# Fitting a nanobody to a bacterial ester cyclase

How can a binder cover greasy side chains without burying nearby charges unpaired? This site on a bacterial ester cyclase poses that problem, mixing aromatic rings, leucines and methionines with acidic and basic groups.

Target sequence: MTTNIEENKALVRRFFAAIESGDLSIFDQIVAVDYNDHLPGQSPGRETLKRYFTGLRSAFADLKLPTTAIVAEGDLVAVLNSVRGTHKGDFGTLKATGNQIDAMAFQLYRIANGQLAEHWEVADFMTLMRQLQSTTIQP

Starting nanobody: QLQLVESGGGLVQAGGSLRLSCTASGSIRYMGWFRQGPGKEREFVAVIEKYDGETYYVDSVKGRFTISRDNAKNTLYLQMNSLKSEDTAVYYCAAFVFGSLHLKTYWGKGTRVTVSS

Predicted complex (target, then binder):
């Protein structure tokens, strides 16, 4: 176990904490300028990521990202987390529903030069869809 | 920019059937149907996943509607059987680019379905 692995995990924990708090200024320190997100339709870069999370927090002001597990090997950090919040603000063309979300996701980050440089994700979209779009089932 | 074009809407008597189609200009992992009835908000109908074919339906259409897709043609379908007057709506094709930290929805322009009693 190297100091680099623990530093890499700590970096990802700081990243999640910044998202939850809404203070994204730390991204200038911990996210690479050319951050490469492998989700389709995502433009690269740190500034794009800031704009995205600003919008996400306006839609889910109570957003939480509870971590179930975080593991690291080499320059990779994997996180099993939940995404929780209440959909009380508009998000793009999606009008606020008032519905609560709680869905699991798995994040993979590559760390380079002490910064988050790349990202992959698999998320439980079907659960999220049921939660966000149900008009007859959710309390 | 991803483009979605619906077709197949029309006038049908209660108890009848229609099949809607939606052609996409690209391949998207999650696609679905929404609808907007007169004076109502747009509401979810069904969604399907590209690779394993997992589906989810709103309860009001379960057993009557079937969502499917032809990945080779980038085409989404909605088979609507046992139609009711309550199913009258503009039906919209939707595609999602999704992660827990990223959600973007693309919409078609809609196709009108009218169910007469």
């Amino acid at each position: 176990m190297t100091t680099n692995i623990e530093e890499n995990k700590a970096l990802v924990r700081r990243f999640f904490a910044a998202i939850e708090s809404g203070d994204l200024s730390i991204f200038d320190q911990i996210v690479a300028v050319d951050y490469n997100d492998h989700l389709p339709g995502q433009s690269p870069g740190r500034e794009t990521l800031k704009r995205y999370f600003t919008g996400l927090r306006s839609a889910f002001a109570d957003l939480k990202l509870p971590t179930t597990a975080i593991v690291a090997e080499g320059d990779l950090v994997a996180v099993l987390n939940s995404v929780r919040g209440t959909h009380k603000g508009d998000f793009g063309t999606l009008k606020a529903t008032g519905n609560q979300i709680d869905a699991m996701a798995f994040q993979l980050y590559r760390i380079a030069n002490g910064q988050l440089a790349e990202h992959w994700e698999v998320a439980d979209f079907m659960t999220l869809m049921r939660q966000l779009q149900s008009t007859t089932i959710q309390p | 920019q991803l483009q979605l074009v619906e077709s197949g809407g029309g006038l049908v008597q209660a108890g009848g059937s229609l099949r809607l189609s939606c052609t996409a200009s690209g391949s998207i992992r999650y696609m679905g149907w929404f609808r907007q009835g007169p004076g109502k908000e747009r509401e979810f109908v069904a969604v399907i996943e590209k690779y394993d074919g997992e589906t989810y339906y709103v309860d009001s259409v379960k057993g009557r509607f079937t969502i499917s897709r032809d990945n080779a043609k980038n085409t989404l379908y909605l088979q609507m059987n046992s139609l009711k007057s309550e199913d009258t709506a503009v039906y919209y094709c939707a595609a999602f680019v999704f992660g827990s930290l990223h959600l973007k929805t693309y919409w078609g322009k809609g196709t009108r379905v009218t169910v007469s009693s």

Numbering runs sequentially along each chain, without an antibody scheme. All structures, and all verdicts on whether binding rises, falls or holds, are computed rather than measured. Each variant is built from and compared with the baseline, the best design so far.

## 1. Y30L

Q: Binder Y30 rests against target F125 and M126. What is Y30L likely to do to binding?

A: Likely nothing, so the baseline stands. Leucine touches target F125 and M129, while binder F96 loses target F125 and binder F98 loses target A123. A ring seems dispensable here.

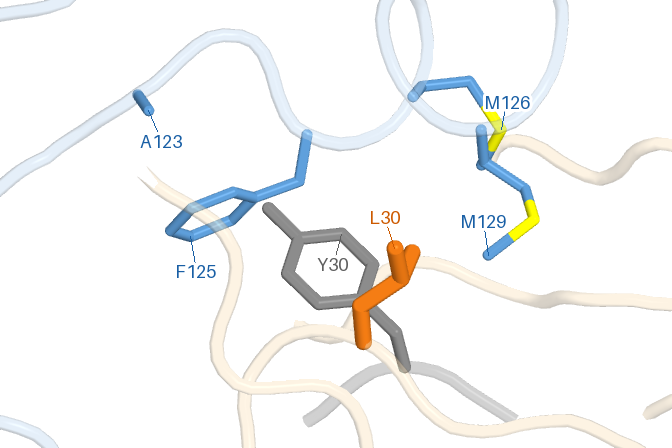
Y30L near target F125, M126 and M129, with the old side chain gray, the new one orange and target residues blue. Only one of the repeated predictions is pictured each time, with dashes for its possible hydrogen bonds; only those that persist from model to model count as bonds in the text.

## 2. F96S and L101S

Q: Binder F96 touches target F125; binder L101 meets target F53, L56 and L65 and makes a backbone hydrogen bond to Y52. Should F96S with L101S count as a gain of binding?

A: No, predicted binding falls sharply. No reliable pose emerges. Removing two hydrophobic side chains may be responsible, but their effects cannot be separated.

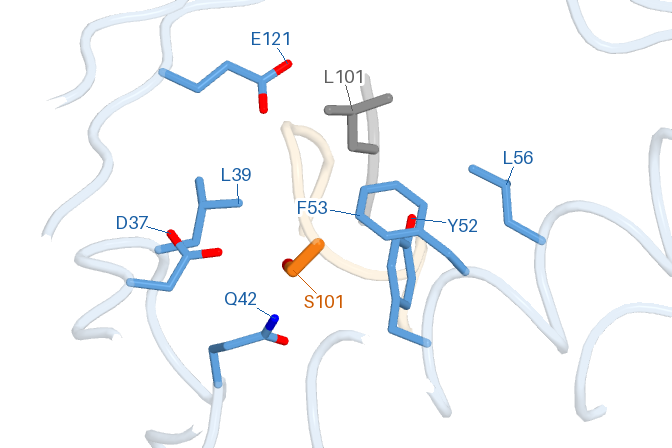
L101S, with the variant overlaid on the earlier pose, near target Y52, F53 and L56.

## 3. H102D

Q: Binder H102 lies against target Y52 and makes a backbone hydrogen bond to it. Does H102D enhance binding?

A: No, predicted binding is essentially unaltered. Aspartate finds no stable partner, and binder F98 loses target L128. The histidine apparently contributes little, though it stays in the baseline.

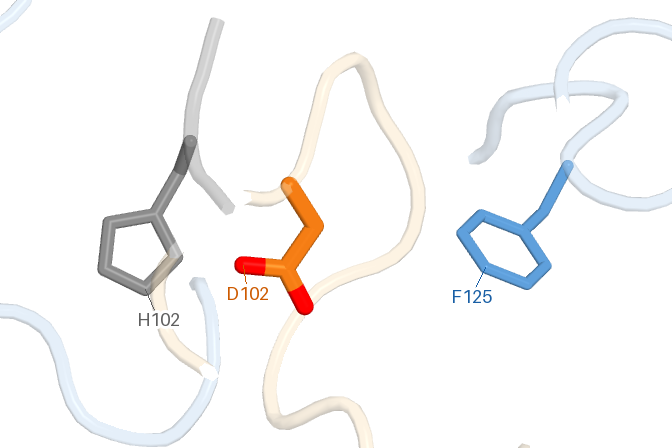
H102D, with the old binder overlaid on the new pose and target F125 drawn.

## 4. Y56K

Q: Binder Y56 leans on target R130. Is Y56K worse at binding than the baseline?

A: Yes, it is predicted to be far worse. The variant cannot be placed reliably. Lysine plausibly trades favorable packing between a ring and arginine for repulsion between positive charges.

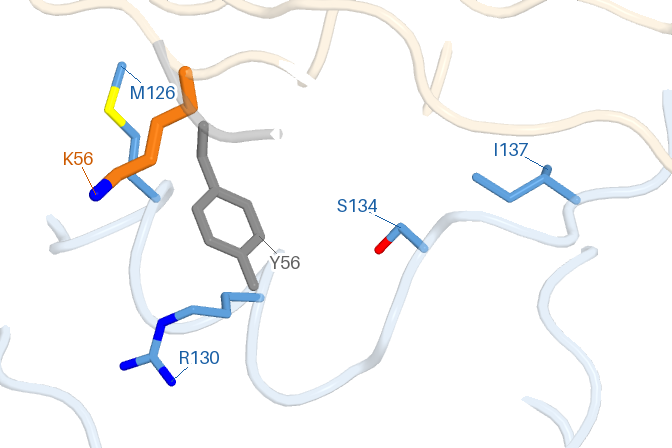
Y56K beside target M126 and R130.

## 5. Y56W and G99F

Q: Binder Y56 contacts target R130, while binder G99 grazes target L39, E121 and A123. Quick question: does Y56W with G99F improve binding?

A: No, modelled binding stays about the same, and neither is kept. Tryptophan retains target R130, and phenylalanine reaches target L39 and Y52. Binder F98 trades target F125 for E121, and binder S100 loses a hydrogen bond to that glutamate. Gains and losses may cancel.

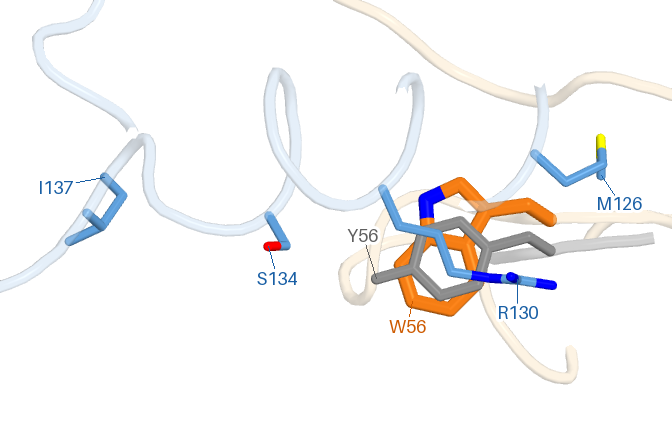
Y56W beside target M126 and R130.

## 6. T55M and H102M

Q: Binder T55 skims target M126, and binder H102 contacts target Y52. What are T55M and H102M together likely to do to binding?

A: Likely nothing, leaving the baseline unchanged. Binder M55 remains peripheral. Binder M102 keeps both the packing and the backbone bond with target Y52 and adds L39 and Q42, without evident benefit.

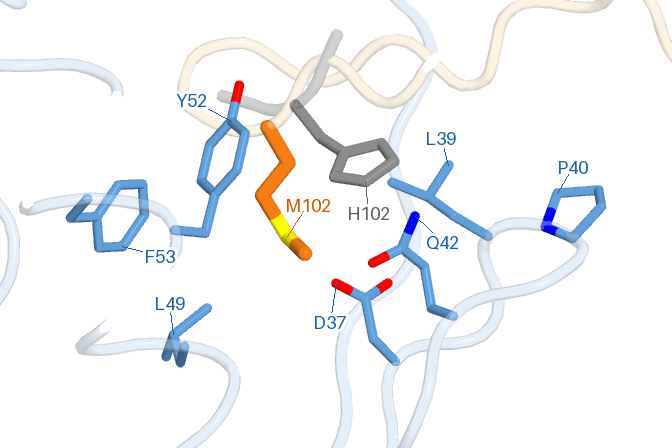
H102M near target L39, Q42 and Y52.

## 7. E49D and H102Y

Q: Binder E49 has no consistent target contact, while binder H102 sits against target Y52. Should E49D with H102Y be considered a gain-of-binding variant?

A: Yes, it is predicted to gain binding, and both replacements join the baseline. Aspartate touches target M126; tyrosine contacts target L39, Q42 and Y52, preserving the backbone bond. Methionine reaches the same partners without a gain, hinting that the ring or the shorter acid matters, but neither is isolated.

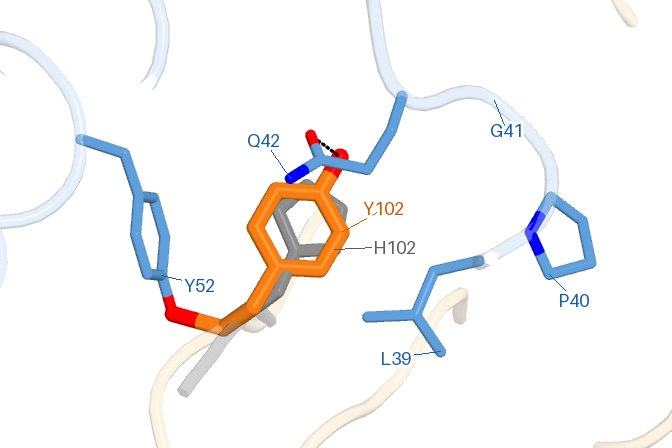
H102Y near target L39, Q42 and Y52.

## 8. F96L and S100Y

Q: Binder F96 now covers target F125 and M129. Binder S100 touches target V83 and hydrogen-bonds to Q107 and E121. Is binding enhanced by F96L with S100Y?

A: No, computed binding is diminished. Leucine retains only target F125. Tyrosine contacts target L65, N81, A105, Q107 and E121 and bonds to N81, but of serine's hydrogen bonds only the backbone link to E121 survives. Lost packing or lost bonds could explain the decline.

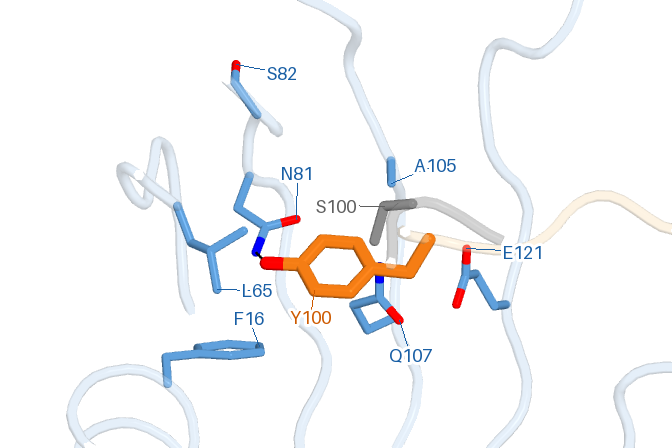
S100Y among target L65, N81, Q107 and E121.

## 9. G99H

Q: Binder G99 only brushes target L39, E121 and A123. Briefly, does G99H make the nanobody bind better?

A: Yes, predicted binding goes up, and G99H is carried forward. Histidine contacts target L39 and hydrogen-bonds to D37. Binder S100 exchanges its side-chain bonds to target Q107 and E121 for one to D37, while binder F98 and L103 gain target F91 and L94, respectively. Supplying partners for the aspartate probably helps.

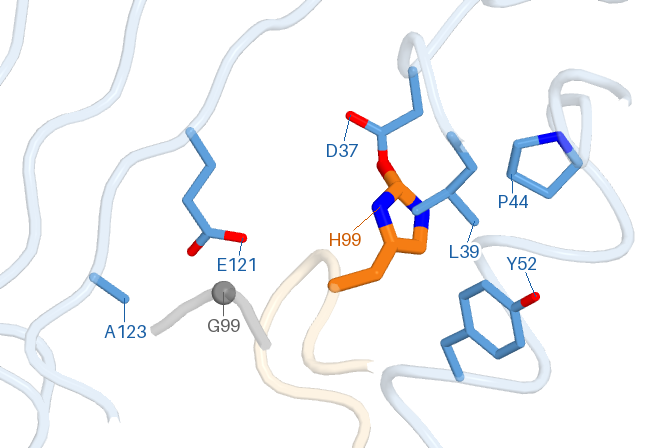
G99H near target D37, L39 and E121.

## 10. D49I

Q: Binder D49 touches target M126. What is D49I likely to do to binding?

A: Likely diminish it greatly. Isoleucine still meets target M126, and binder S100 gains target F53, but binder Y30, F34 and F98 lose target M126, L94 and F91, respectively. A greasy, branched residue here may unsettle the wider fit.

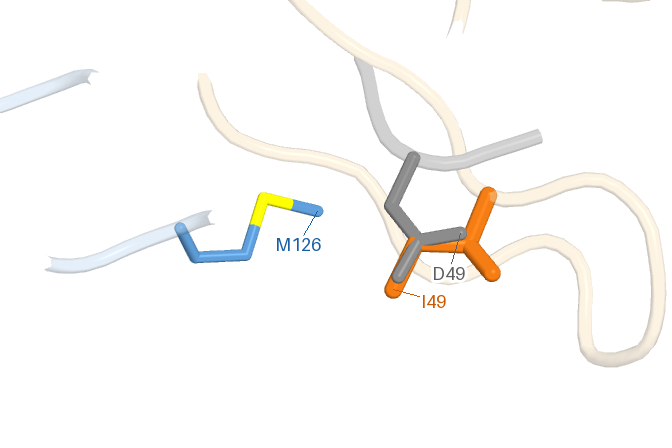
D49I beside target M126.

## 11. D49L and E54W

Q: Binder D49 and E54 both touch target M126, and the glutamate forms a salt bridge with target R130. Should D49L with E54W count as a gain of binding?

A: No, a large loss is predicted. Without a trustworthy pose, the new contacts are unknown. The result echoes D49I, although removing the salt bridge or adding tryptophan's bulk could also contribute.

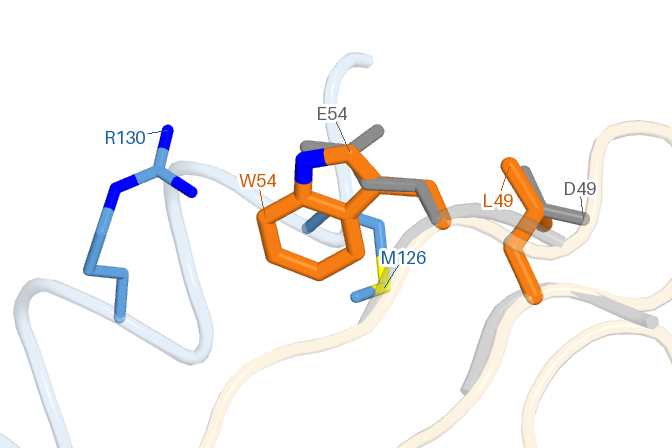
D49L and E54W, overlaid on the earlier pose, near target M126 and R130.

## 12. L101M

Q: Binder L101 nestles among target F53, L56, L65 and V83. Is binding enhanced by L101M?

A: No, it is expected to be essentially unaltered, so leucine stays. Methionine keeps those partners except L65, and binder W107 loses its hydrogen bond to target T93. These similarly sized hydrophobic residues seem interchangeable here.

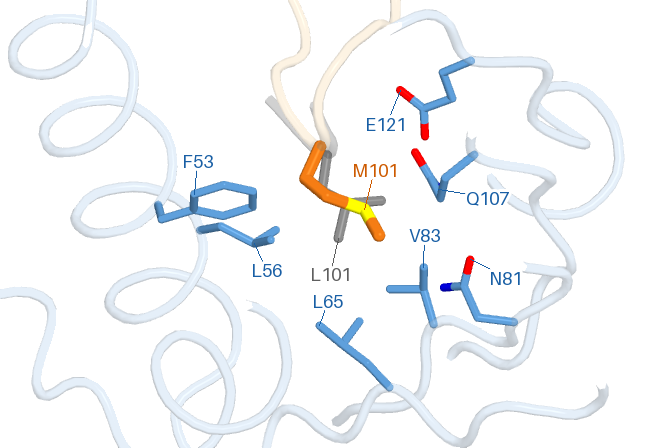
L101M among target F53, L56, L65 and V83.

## 13. L101G

Q: Binder L101 still contacts target F53, L56, L65 and V83. Is L101G worse at binding than the baseline?

A: No, it is predicted to be better and becomes the baseline. Glycine only skims target Y52, F53, L56 and F91, but binder H99 gains a hydrogen bond to the backbone of target H38. Glycine's small size or flexibility may let the loop settle more favorably.

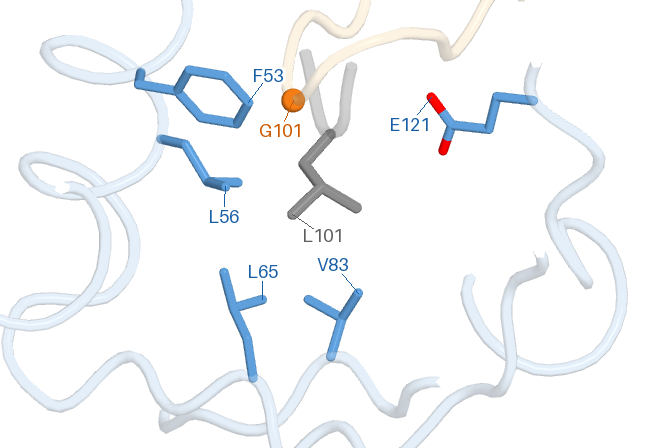
L101G near target F53, L56, L65 and V83.

## 14. S100W

Q: Binder S100 hydrogen-bonds to target D37 and has a backbone bond to target E121. In short, does S100W improve binding?

A: No, modelled binding stays about level, and serine remains. Tryptophan keeps the backbone bond and reaches target L56, V83, I101 and L128; other binder residues gain target L39 and T93. Losing serine's bond to target D37, the H38 bond and packing on M129 may offset this.

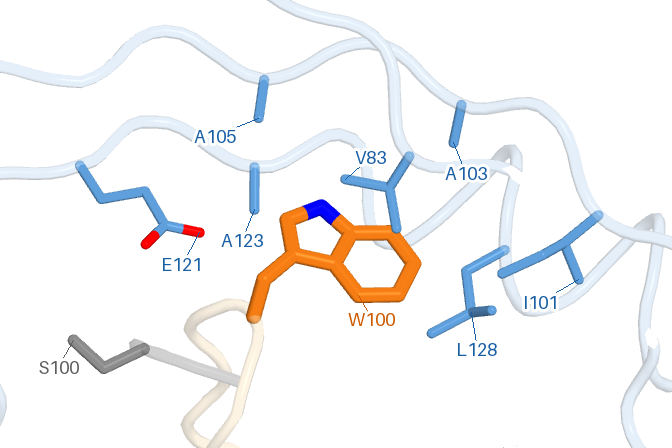
S100W among target V83, I101, E121 and L128.

## 15. F96W

Q: Binder F96 rests on target F125 and M129. What is F96W likely to do to binding?

A: Likely diminish it. Tryptophan keeps both partners, but binder H99 loses its bond to target H38 while gaining contact with H119. The larger ring may nudge the loop out of position.

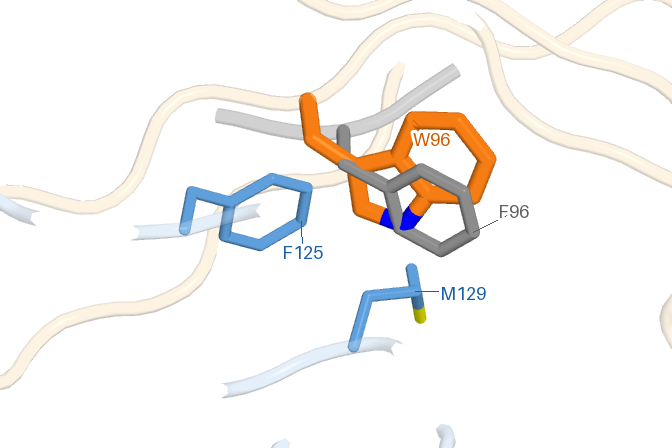
F96W against target F125 and M129.

## 16. H99N and G101M

Q: Binder H99 bonds to target D37 and H38 and touches L39 and E121; binder G101 grazes target Y52, F53, L56 and F91. Should H99N with G101M be considered a gain-of-binding variant?

A: No, it is predicted to lose binding. Asparagine keeps the packing but neither bond, while methionine reaches target L49 and F53. Binder S100 switches from target D37 to E121, and binder V47 and F96 lose target M129. The disrupted polar network is a plausible cause, through either replacement.

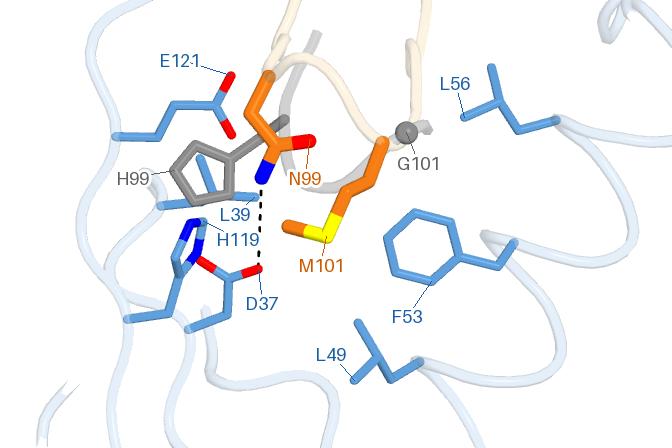
H99N and G101M near target D37, L39, L49, F53 and E121.

## What this target wants

The best design comes from variant 13, carries E49D, G99H, L101G and H102Y, and is predicted to bind far better than the start.

Final sequence: QLQLVESGGGLVQAGGSLRLSCTASGSIRYMGWFRQGPGKEREFVAVIDKYDGETYYVDSVKGRFTISRDNAKNTLYLQMNSLKSEDTAVYYCAAFVFHSGYLKTYWGKGTRVTVSS

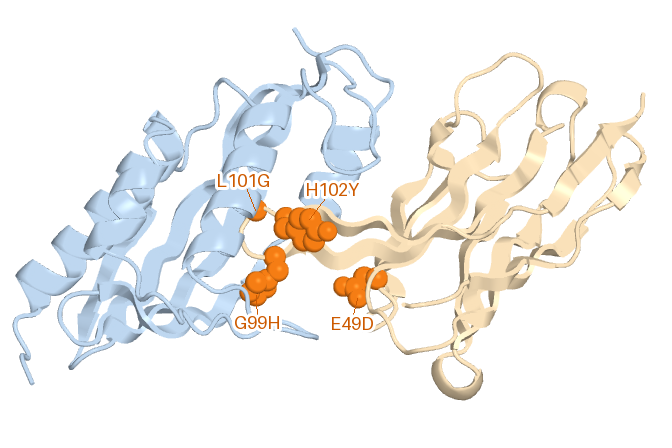
The final complex, target pale blue and binder pale orange, with E49D, G99H, L101G and H102Y marked as orange spheres.

The predictions favor hydrophobic packing around target F125, supplied by binder Y30, F96, F98 and L103. Beside it, they favor hydrogen-bonding side chains: binder H99 and S100 both engage target D37, and the histidine also reaches the target H38 backbone. Glycine at binder 101 appears to support this arrangement. Tyrosine at binder 102 covers target Y52, though that position tolerates varied chemistry.

Near target M126 and R130, the favored binder has aspartate at 49, a salt-bridging glutamate at 54 and an aromatic ring at 56. The predictions argue against branched hydrophobic residues at binder 49, lysine at 56 and resizing F96, although only its enlargement is tested alone. Extra contacts by themselves do not reliably improve predicted binding.